Side-chain requirements for a minibinder against a nucleoside phosphorylase

An exposed sheet of strands poses a mixed chemical problem, because a binder must cover nonpolar side chains while accommodating the charges and amides that lie among them. The site examined here, on pyrimidine/purine nucleoside phosphorylase from Aliivibrio salmonicida, was a surface of this kind. Every structure and binding outcome described below was predicted by computation, and none was measured.

Target sequence: MLTVNSYFDESVKSIGFEQNKNAISVGVMLPGSYTFGTNAAEKMTVVTGSLTIKRSSDADWVTFSSGEFFSVEGSSSFDVNVEIETAYLCEYL

Starting minibinder, 82 residues: SEAERIREKIARLHRLADAIQRGAPQVAATLREQIGGENGEELARKASRAFAALLQDVDQEIYELRRRLPVEERREGVVRNN

Co-folded model of the target and the binder:
Amino acid sequence: MLTVNSYFDESVKSIGFEQNKNAISVGVMLPGSYTFGTNAAEKMTVVTGSLTIKRSSDADWVTFSSGEFFSVEGSSSFDVNVEIETAYLCEYL
Amino acid sequence: SEAERIREKIARLHRLADAIQRGAPQVAATLREQIGGENGEELARKASRAFAALLQDVDQEIYELRRRLPVEERREGVVRNN
């Protein structure tokens, strides 16, 4: 049974699942500006589109395009600017 | 107005549906490539089912929101030719 998570007034939707020891979520984001919090550390891969993000340790905004990835510390947060519809993969570490 | 907010949400949901349809095959392919093996294949199949579930959820939300629009708008669909 998959549970759909919806955020920011239907601008971000995701579903989490697990296989063996891989805890993963996949989702889509519409253009907009968002702030996400983390519990576990995460590896985020941009699959289609792009994400421009700023983590608390970042000096400036950084853009990740299709095929690129970035990590976010656990118990932290990051800001995201989305310019085009983006699909992503998140691995919980 | 409420009707305006509902129409805006429906528009967002349509864009989400398009993004889901475009993203689903690419996420599945990414999982097969990056993780690989039987585990990567299983994760790709789960991701495909997840995106199918997301799309179904979006379609259901659109259906429910349309029922909350003013009756005149549904009848205006009949009157749209005016």

The binder laid two helices across the site. The first ran from the target's Asp9 and Glu10, over Leu30 and Val28, toward Leu89, while the second followed the target's Gln19, Phe17, Ile15 and Lys13. Each mutant was made from the best design so far, initially the starting sequence, and compared with it. All swaps refer to binder residues.

The Ala47Val mutant ranked far worse. In the second helix, alanine had rested against target Phe17, and valine reached target Val26 as well. Contacts were lost along the first helix, however, including that of binder Leu16 with target Val28, suggesting that the branched side chain altered how the binder sat.

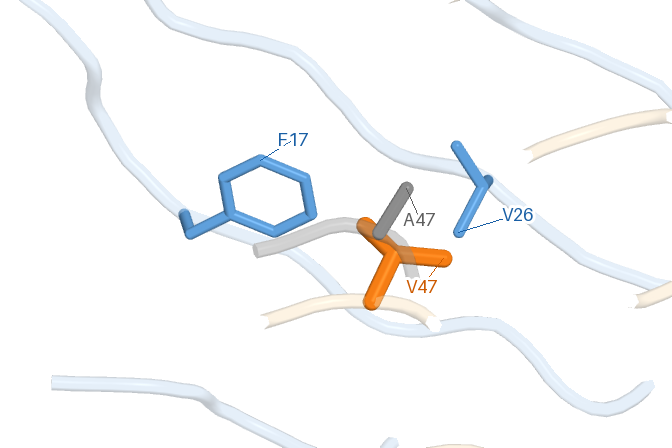
Ala47Val beside target Phe17 and Val26, with the old side chain in gray, the new one in orange and target residues in blue. The close-ups each come from a single predicted structure, whose polar contacts are dashed; a bond that most other predictions lack is treated as absent in the text.

Leu43Trp was predicted to impair binding. Tryptophan kept leucine's contacts with target Phe17, Gln19, Asn22 and Ile24 and added Glu18, but farther along the second helix, binder Glu61 lost its salt bridge to target Lys13. The large ring may have been accommodated at the expense of other contacts.

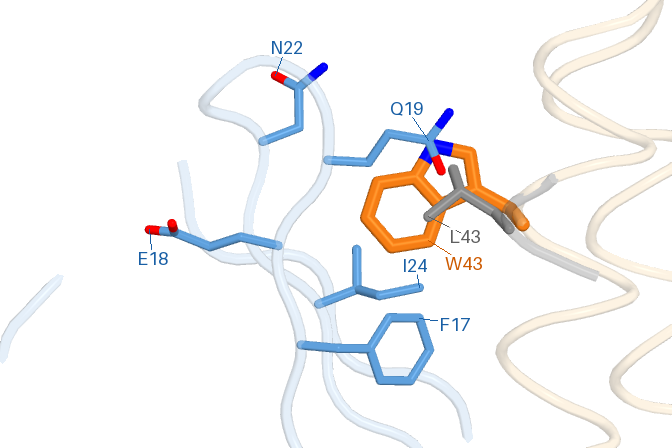
Leu43Trp among target Phe17, Glu18, Gln19, Asn22 and Ile24.

Ala50Met/Leu54Asn left the ranking about the same and was not kept. In the second helix, methionine exchanged target Phe17 for Val4 while retaining Ile15, and asparagine gave up target Val4 and Ile15, touching only Lys13. Methionine may thus have covered the nonpolar surface that leucine vacated.

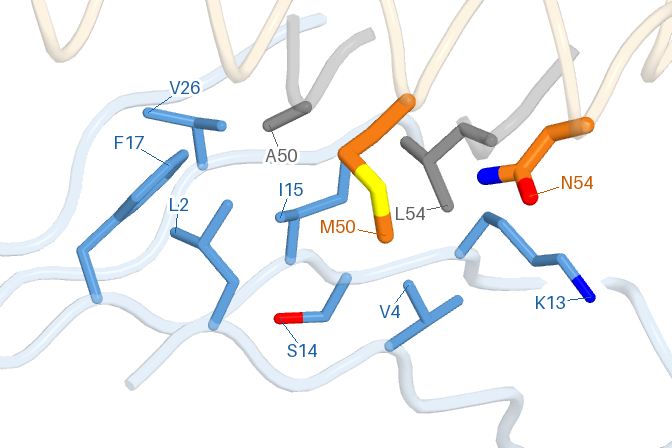
Ala50Met/Leu54Asn near target Val4, Lys13, Ile15 and Phe17.

Ala19Leu/Asn39Glu ranked better, and both swaps were carried forward. In the first helix, leucine extended alanine's contacts with target Val28 and Glu85 to Thr86. In the second, glutamate gave up asparagine's hydrogen bonds to target Asn20 and Asn22 and only grazed that region. Fuller packing by leucine was a plausible cause, although the swaps were not tested separately.

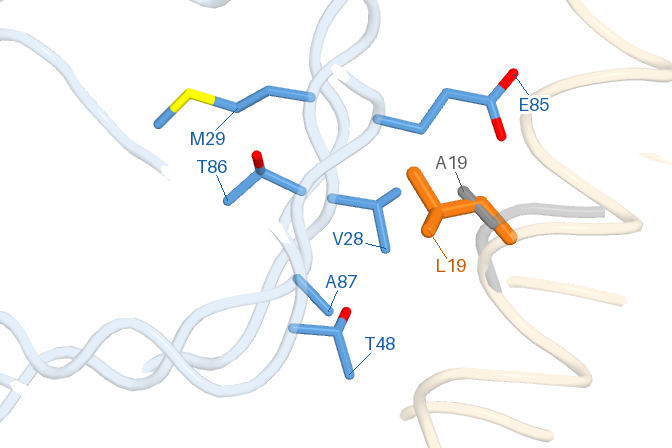
Ala19Leu near target Val28, Glu85 and Thr86.

Leu19Ala/Ala47Val was predicted to impair binding greatly. Alanine lost target Val28 and Thr86, keeping only Glu85, while valine again reached target Val26 in addition to Phe17. Since Ala47Val had been costly alone, the decline could not be assigned simply to the missing leucine.

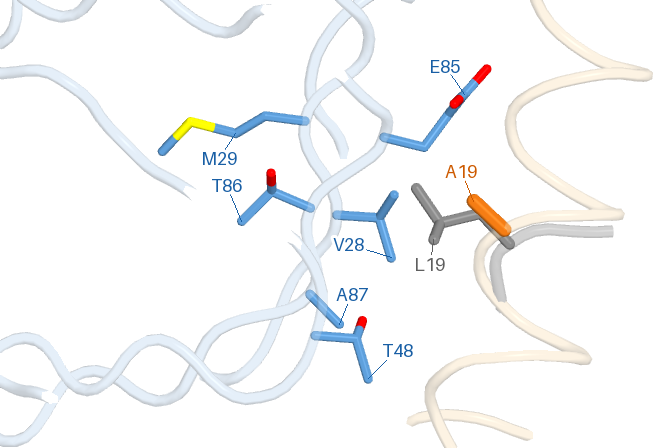
Leu19Ala near target Val28, Glu85 and Thr86.

With Leu16Val, the design ranked worse. Leucine in the first helix had spanned target Lys13, Val28 and Leu30, whereas valine no longer reached Val28. Being a carbon shorter, it probably filled this stretch of the interface less completely.

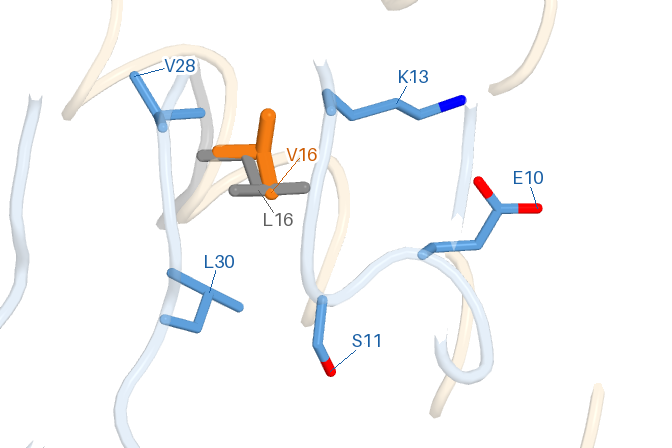
Leu16Val among target Lys13, Val28 and Leu30.

Leu19Ala/Gln26Leu ranked far worse. Alanine lost target Thr86, while binder position 26, later in the first helix, only brushed target Val47 and Thr48 with either side chain. The pair apparently gave up useful packing and added a nonpolar group that found little to cover.

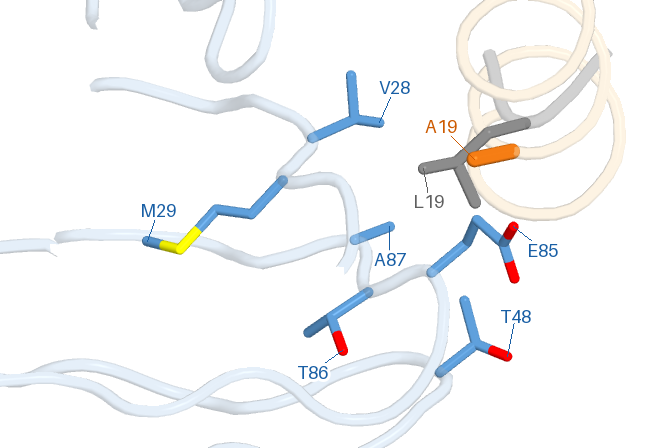
Leu19Ala with target Val28, Thr48, Glu85 and Thr86.

The single swap Asp57Glu was predicted to impair binding severely. Aspartate in the second helix had lain against target Val4 and formed a salt bridge with Lys13, but glutamate held no lasting contact with the target. As the charge was unchanged, the extra methylene probably placed the carboxylate poorly.

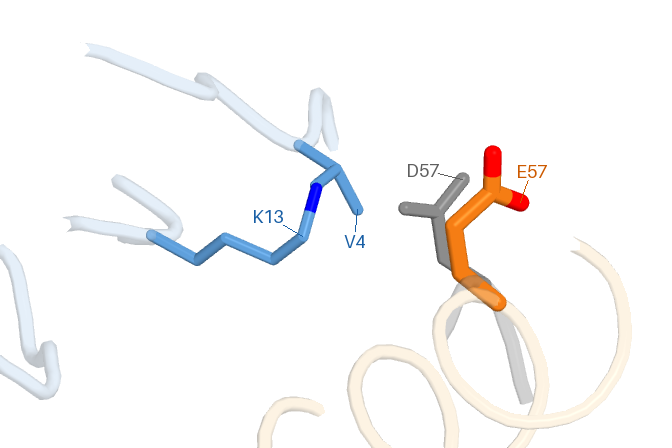
Asp57Glu beside target Val4 and Lys13.

Arg15Phe/Val27Met, both in the first helix, ranked far worse. Phenylalanine touched target Glu85 but could not replace arginine's salt bridge to it, and contact with target Leu30 was lost at this position. Methionine added target Tyr88 to Val26 and Val47. Binder Lys9 and Arg12 also lost polar links to target Asp9, so polar losses may have outweighed the new packing.

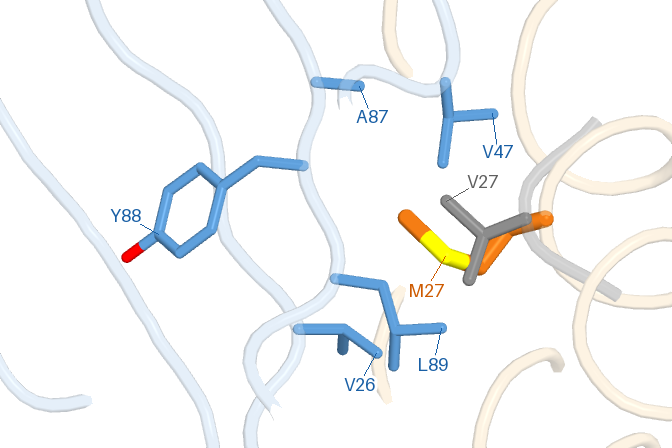
Val27Met near target Val26, Val47 and Tyr88.

Glu39His/Leu54Met was predicted to improve binding and became the best design so far. Where glutamate had made only glancing contact, histidine settled against target Gln19 and hydrogen-bonded to Asn22. The flexible methionine kept target Lys13 and Ile15 and exchanged Val4 for Ser14. Either swap, or both, could have supplied the gain.

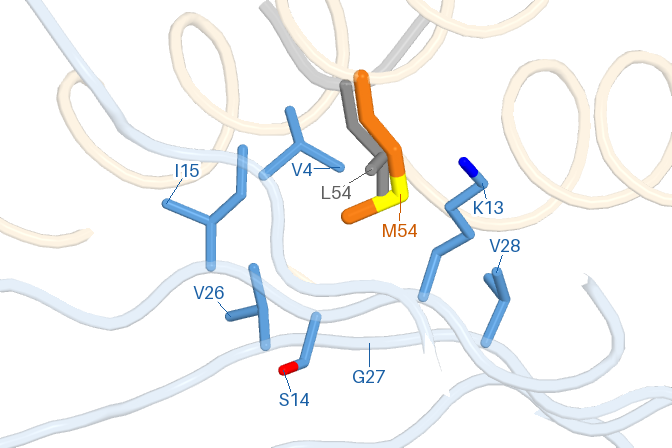
Leu54Met near target Val4, Lys13, Ser14 and Ile15.

Leu16Val/Arg49Tyr made no appreciable difference to the ranking and was set aside. Valine kept target Leu30 but lost Lys13, and tyrosine in the second helix, like arginine before it, scarcely reached target Leu2. Binder Leu16 was already out of contact with target Val28 in this background, which may explain why shortening it seemed less costly, although compensation by tyrosine was not excluded.

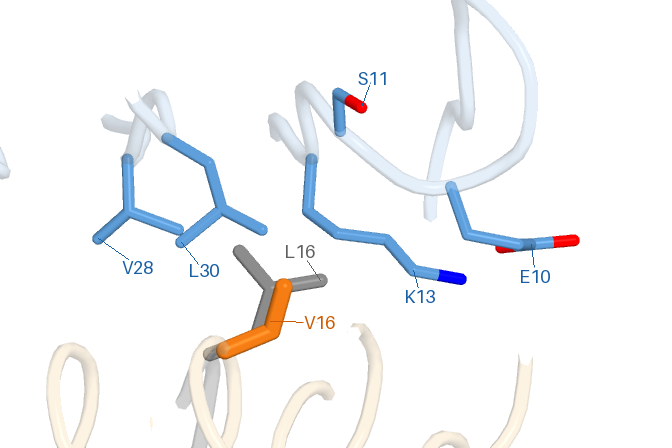
Leu16Val with target Glu10, Lys13, Val28 and Leu30.

The Lys46Tyr/Met54Ser mutant, altered twice in the second helix, ranked far worse. Tyrosine kept target Phe17 and reached Leu2, but forfeited lysine's hydrogen bonds to target Gln19 and the backbone of Glu18. Where methionine had covered target Lys13, Ser14 and Ile15, serine merely skimmed Val4 and Lys13. Both the lost hydrogen bonds and the uncovered strand may have contributed.

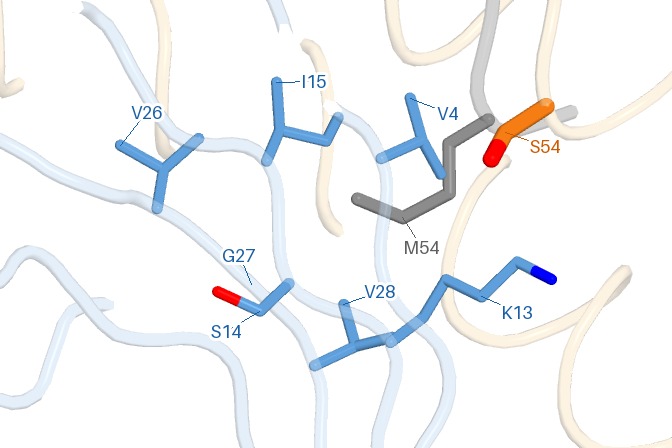
Met54Ser near target Val4, Lys13, Ser14 and Ile15.

Leu16Ile ranked slightly better and was retained. Isoleucine kept target Lys13 and Leu30 and regained Val28, although binder Asp57 lost its salt bridge to target Lys13. Branched like valine but as large as leucine, it may have matched this surface a little more closely.

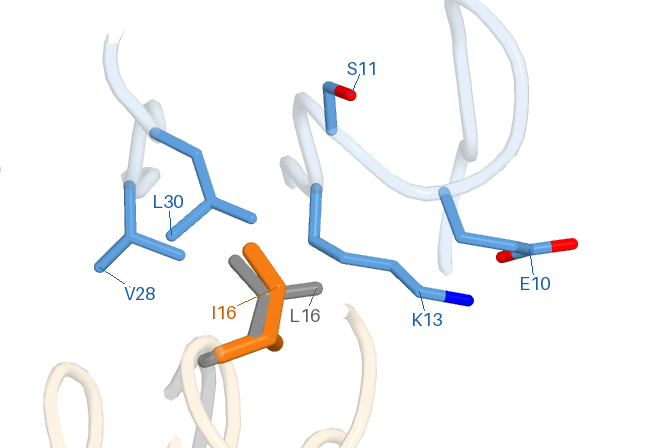
Leu16Ile among target Lys13, Val28 and Leu30.

For Gln26Glu/Glu61Arg, predicted binding was essentially unchanged, and neither swap was kept. The new glutamate rested on target Thr48. Arginine in the second helix replaced a like-charge approach to target Glu10 with a salt bridge, but surrendered the bridge to target Lys13. One ion pair may simply have substituted for another.

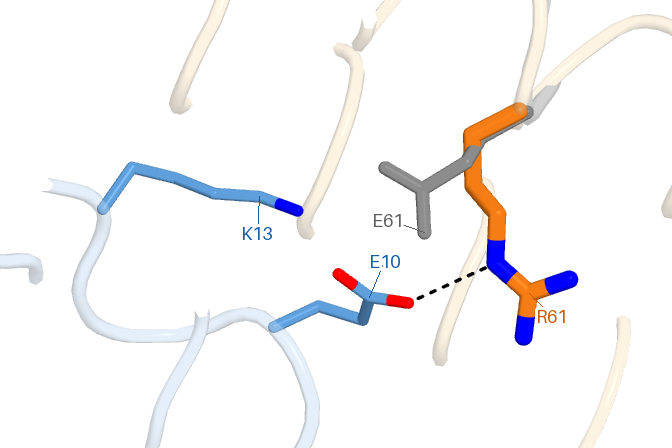
Glu61Arg beside target Glu10 and Lys13.

Leu19Val/His39Tyr ranked far worse. Valine fell short of target Thr86, and nearby binder Arg22 lost its salt bridge to target Glu85. Tyrosine kept target Gln19 and added contact with Asn20 and a hydrogen bond to Asn22. The result fitted a need for leucine's reach at binder position 19, without ruling out a cost from tyrosine.

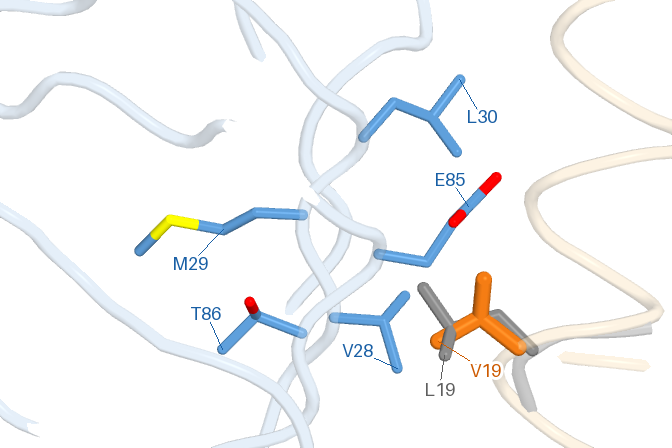
Leu19Val near target Val28, Glu85 and Thr86.

Leu31Ile/His39Glu was predicted to improve binding, and both swaps were kept. In the first helix, isoleucine lay against target Leu89 just as leucine had. Glutamate replaced histidine's packing against target Gln19 with a backbone hydrogen bond to that residue, and binder Leu43 gained a similar bond. Binder Gln34 also bonded to the backbone of target Gly67. The benefit may have come from a subtle reseating of the binder, which could not be attributed to either swap alone.

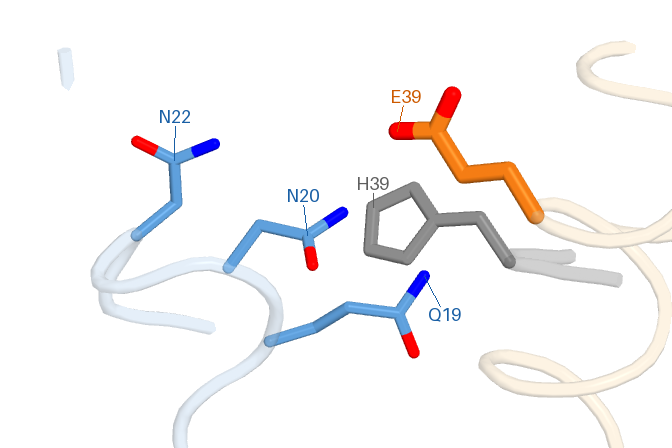
His39Glu beside target Gln19, Asn20 and Asn22.

With Glu39Gln, the design ranked worse. Glutamine hydrogen-bonded to target Asn22, but the backbone bonds from binder positions 39 and 43 to target Gln19 disappeared, as did the bond from binder Gln34 to target Gly67. Because the two side chains are nearly the same size, the carboxylate seemed to support that arrangement better than the amide in this background.

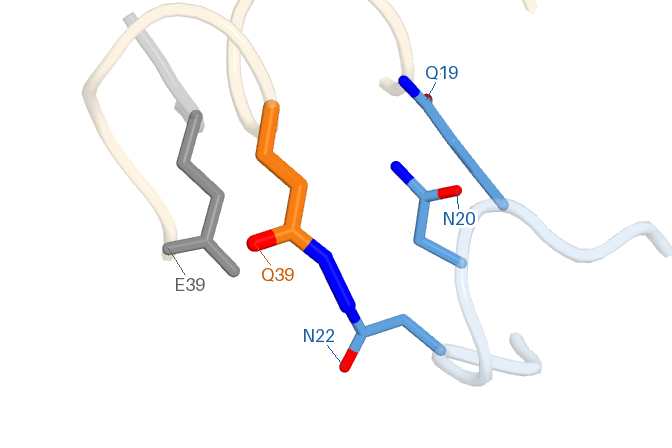
Glu39Gln beside target Gln19, Asn20 and Asn22.

Phe51Met/Asn81Ser was predicted to impair binding. The phenylalanine ring in the second helix had covered target Val26 and Gly27, whereas methionine touched only Val26. Binder position 81, in a loop, had no persistent target contact before or after. Loss of the ring was therefore the likelier cause, since a flat aromatic group can lie closely over the backbone that a glycine leaves exposed.

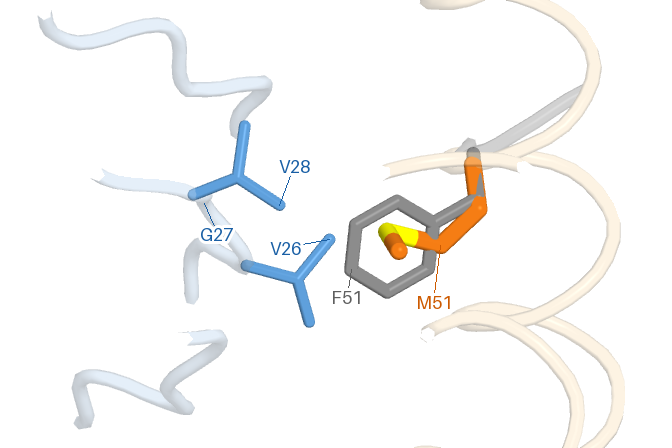
Phe51Met over target Val26, Gly27 and Val28.

The Ala50Pro/Glu61Arg mutant ranked far worse. Proline kept alanine's contacts with target Ile15 and Phe17 and added Leu2, while arginine again traded target Lys13 for Glu10. Elsewhere, binder Gln34 and Glu39 lost their hydrogen bonds to target Gly67 and Gln19. Glu61Arg had been tolerated in another pairing, so the more probable culprit was proline, which lacks the amide hydrogen needed within a helix.

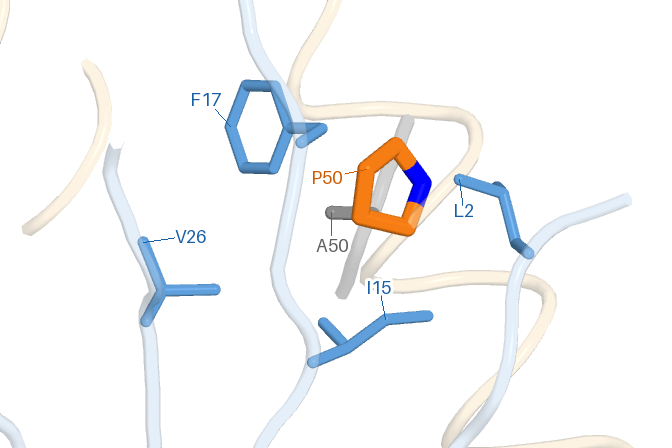
Ala50Pro near target Leu2, Ile15 and Phe17.

The best design overall was the Leu31Ile/His39Glu mutant, which differed from the start by Leu16Ile/Ala19Leu/Leu31Ile/Asn39Glu/Leu54Met. It ranked far better than the starting sequence, and its interface was predicted with confidence.

Final sequence: SEAERIREKIARLHRIADLIQRGAPQVAATIREQIGGEEGEELARKASRAFAAMLQDVDQEIYELRRRLPVEERREGVVRNN

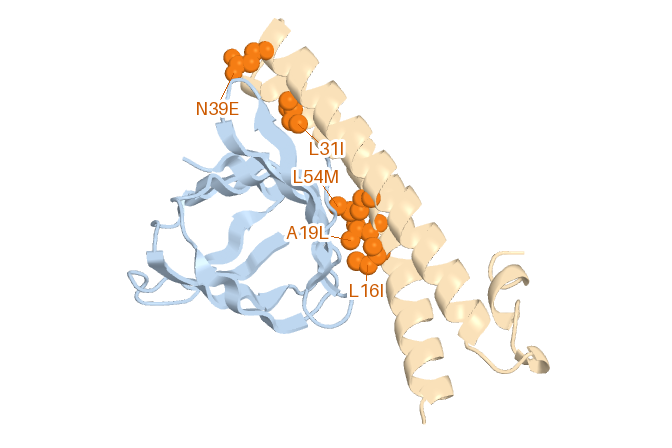
The whole final complex, with the target in pale blue, the binder in pale orange and the side chains that differ from the start as orange spheres.

Taken together, the predictions favored medium-sized nonpolar side chains over the target's strands. On the first helix, this meant leucine at binder position 19, long enough to reach from target Val28 to Thr86, and isoleucine, by a slight margin over leucine, at position 16 against target Lys13, Val28 and Leu30. Binder Ile31 covered target Leu89. On the second helix, binder Leu43 lay on target Phe17 and Ile24, binder Phe51 on target Val26 and Gly27, and binder Met54 along target Lys13 to Ile15. The preferences at binder positions 19, 31, 51 and 54 rested on paired swaps and were correspondingly less certain.

Around this core, the predictions favored polar residues of particular length and charge. Aspartate was preferred to glutamate at binder position 57, near target Val4 and Lys13, and glutamate to glutamine at position 39, beside target Gln19. Binder Lys9 and Arg12 paired with target Asp9, and binder Arg22 with target Glu85, while position 61 found a partner with either charge. The clearest things to avoid were added bulk at binder positions 43 and 47 and a longer acid at 57. Paired swaps also argued against shortening position 19, placing proline in the second helix, and stripping the hydrogen bonds of binder Lys46 together with the packing of Met54. An extra local contact was often outweighed when contacts elsewhere gave way, so the favored side chains appeared to be those that filled their own patch while leaving both helices well seated.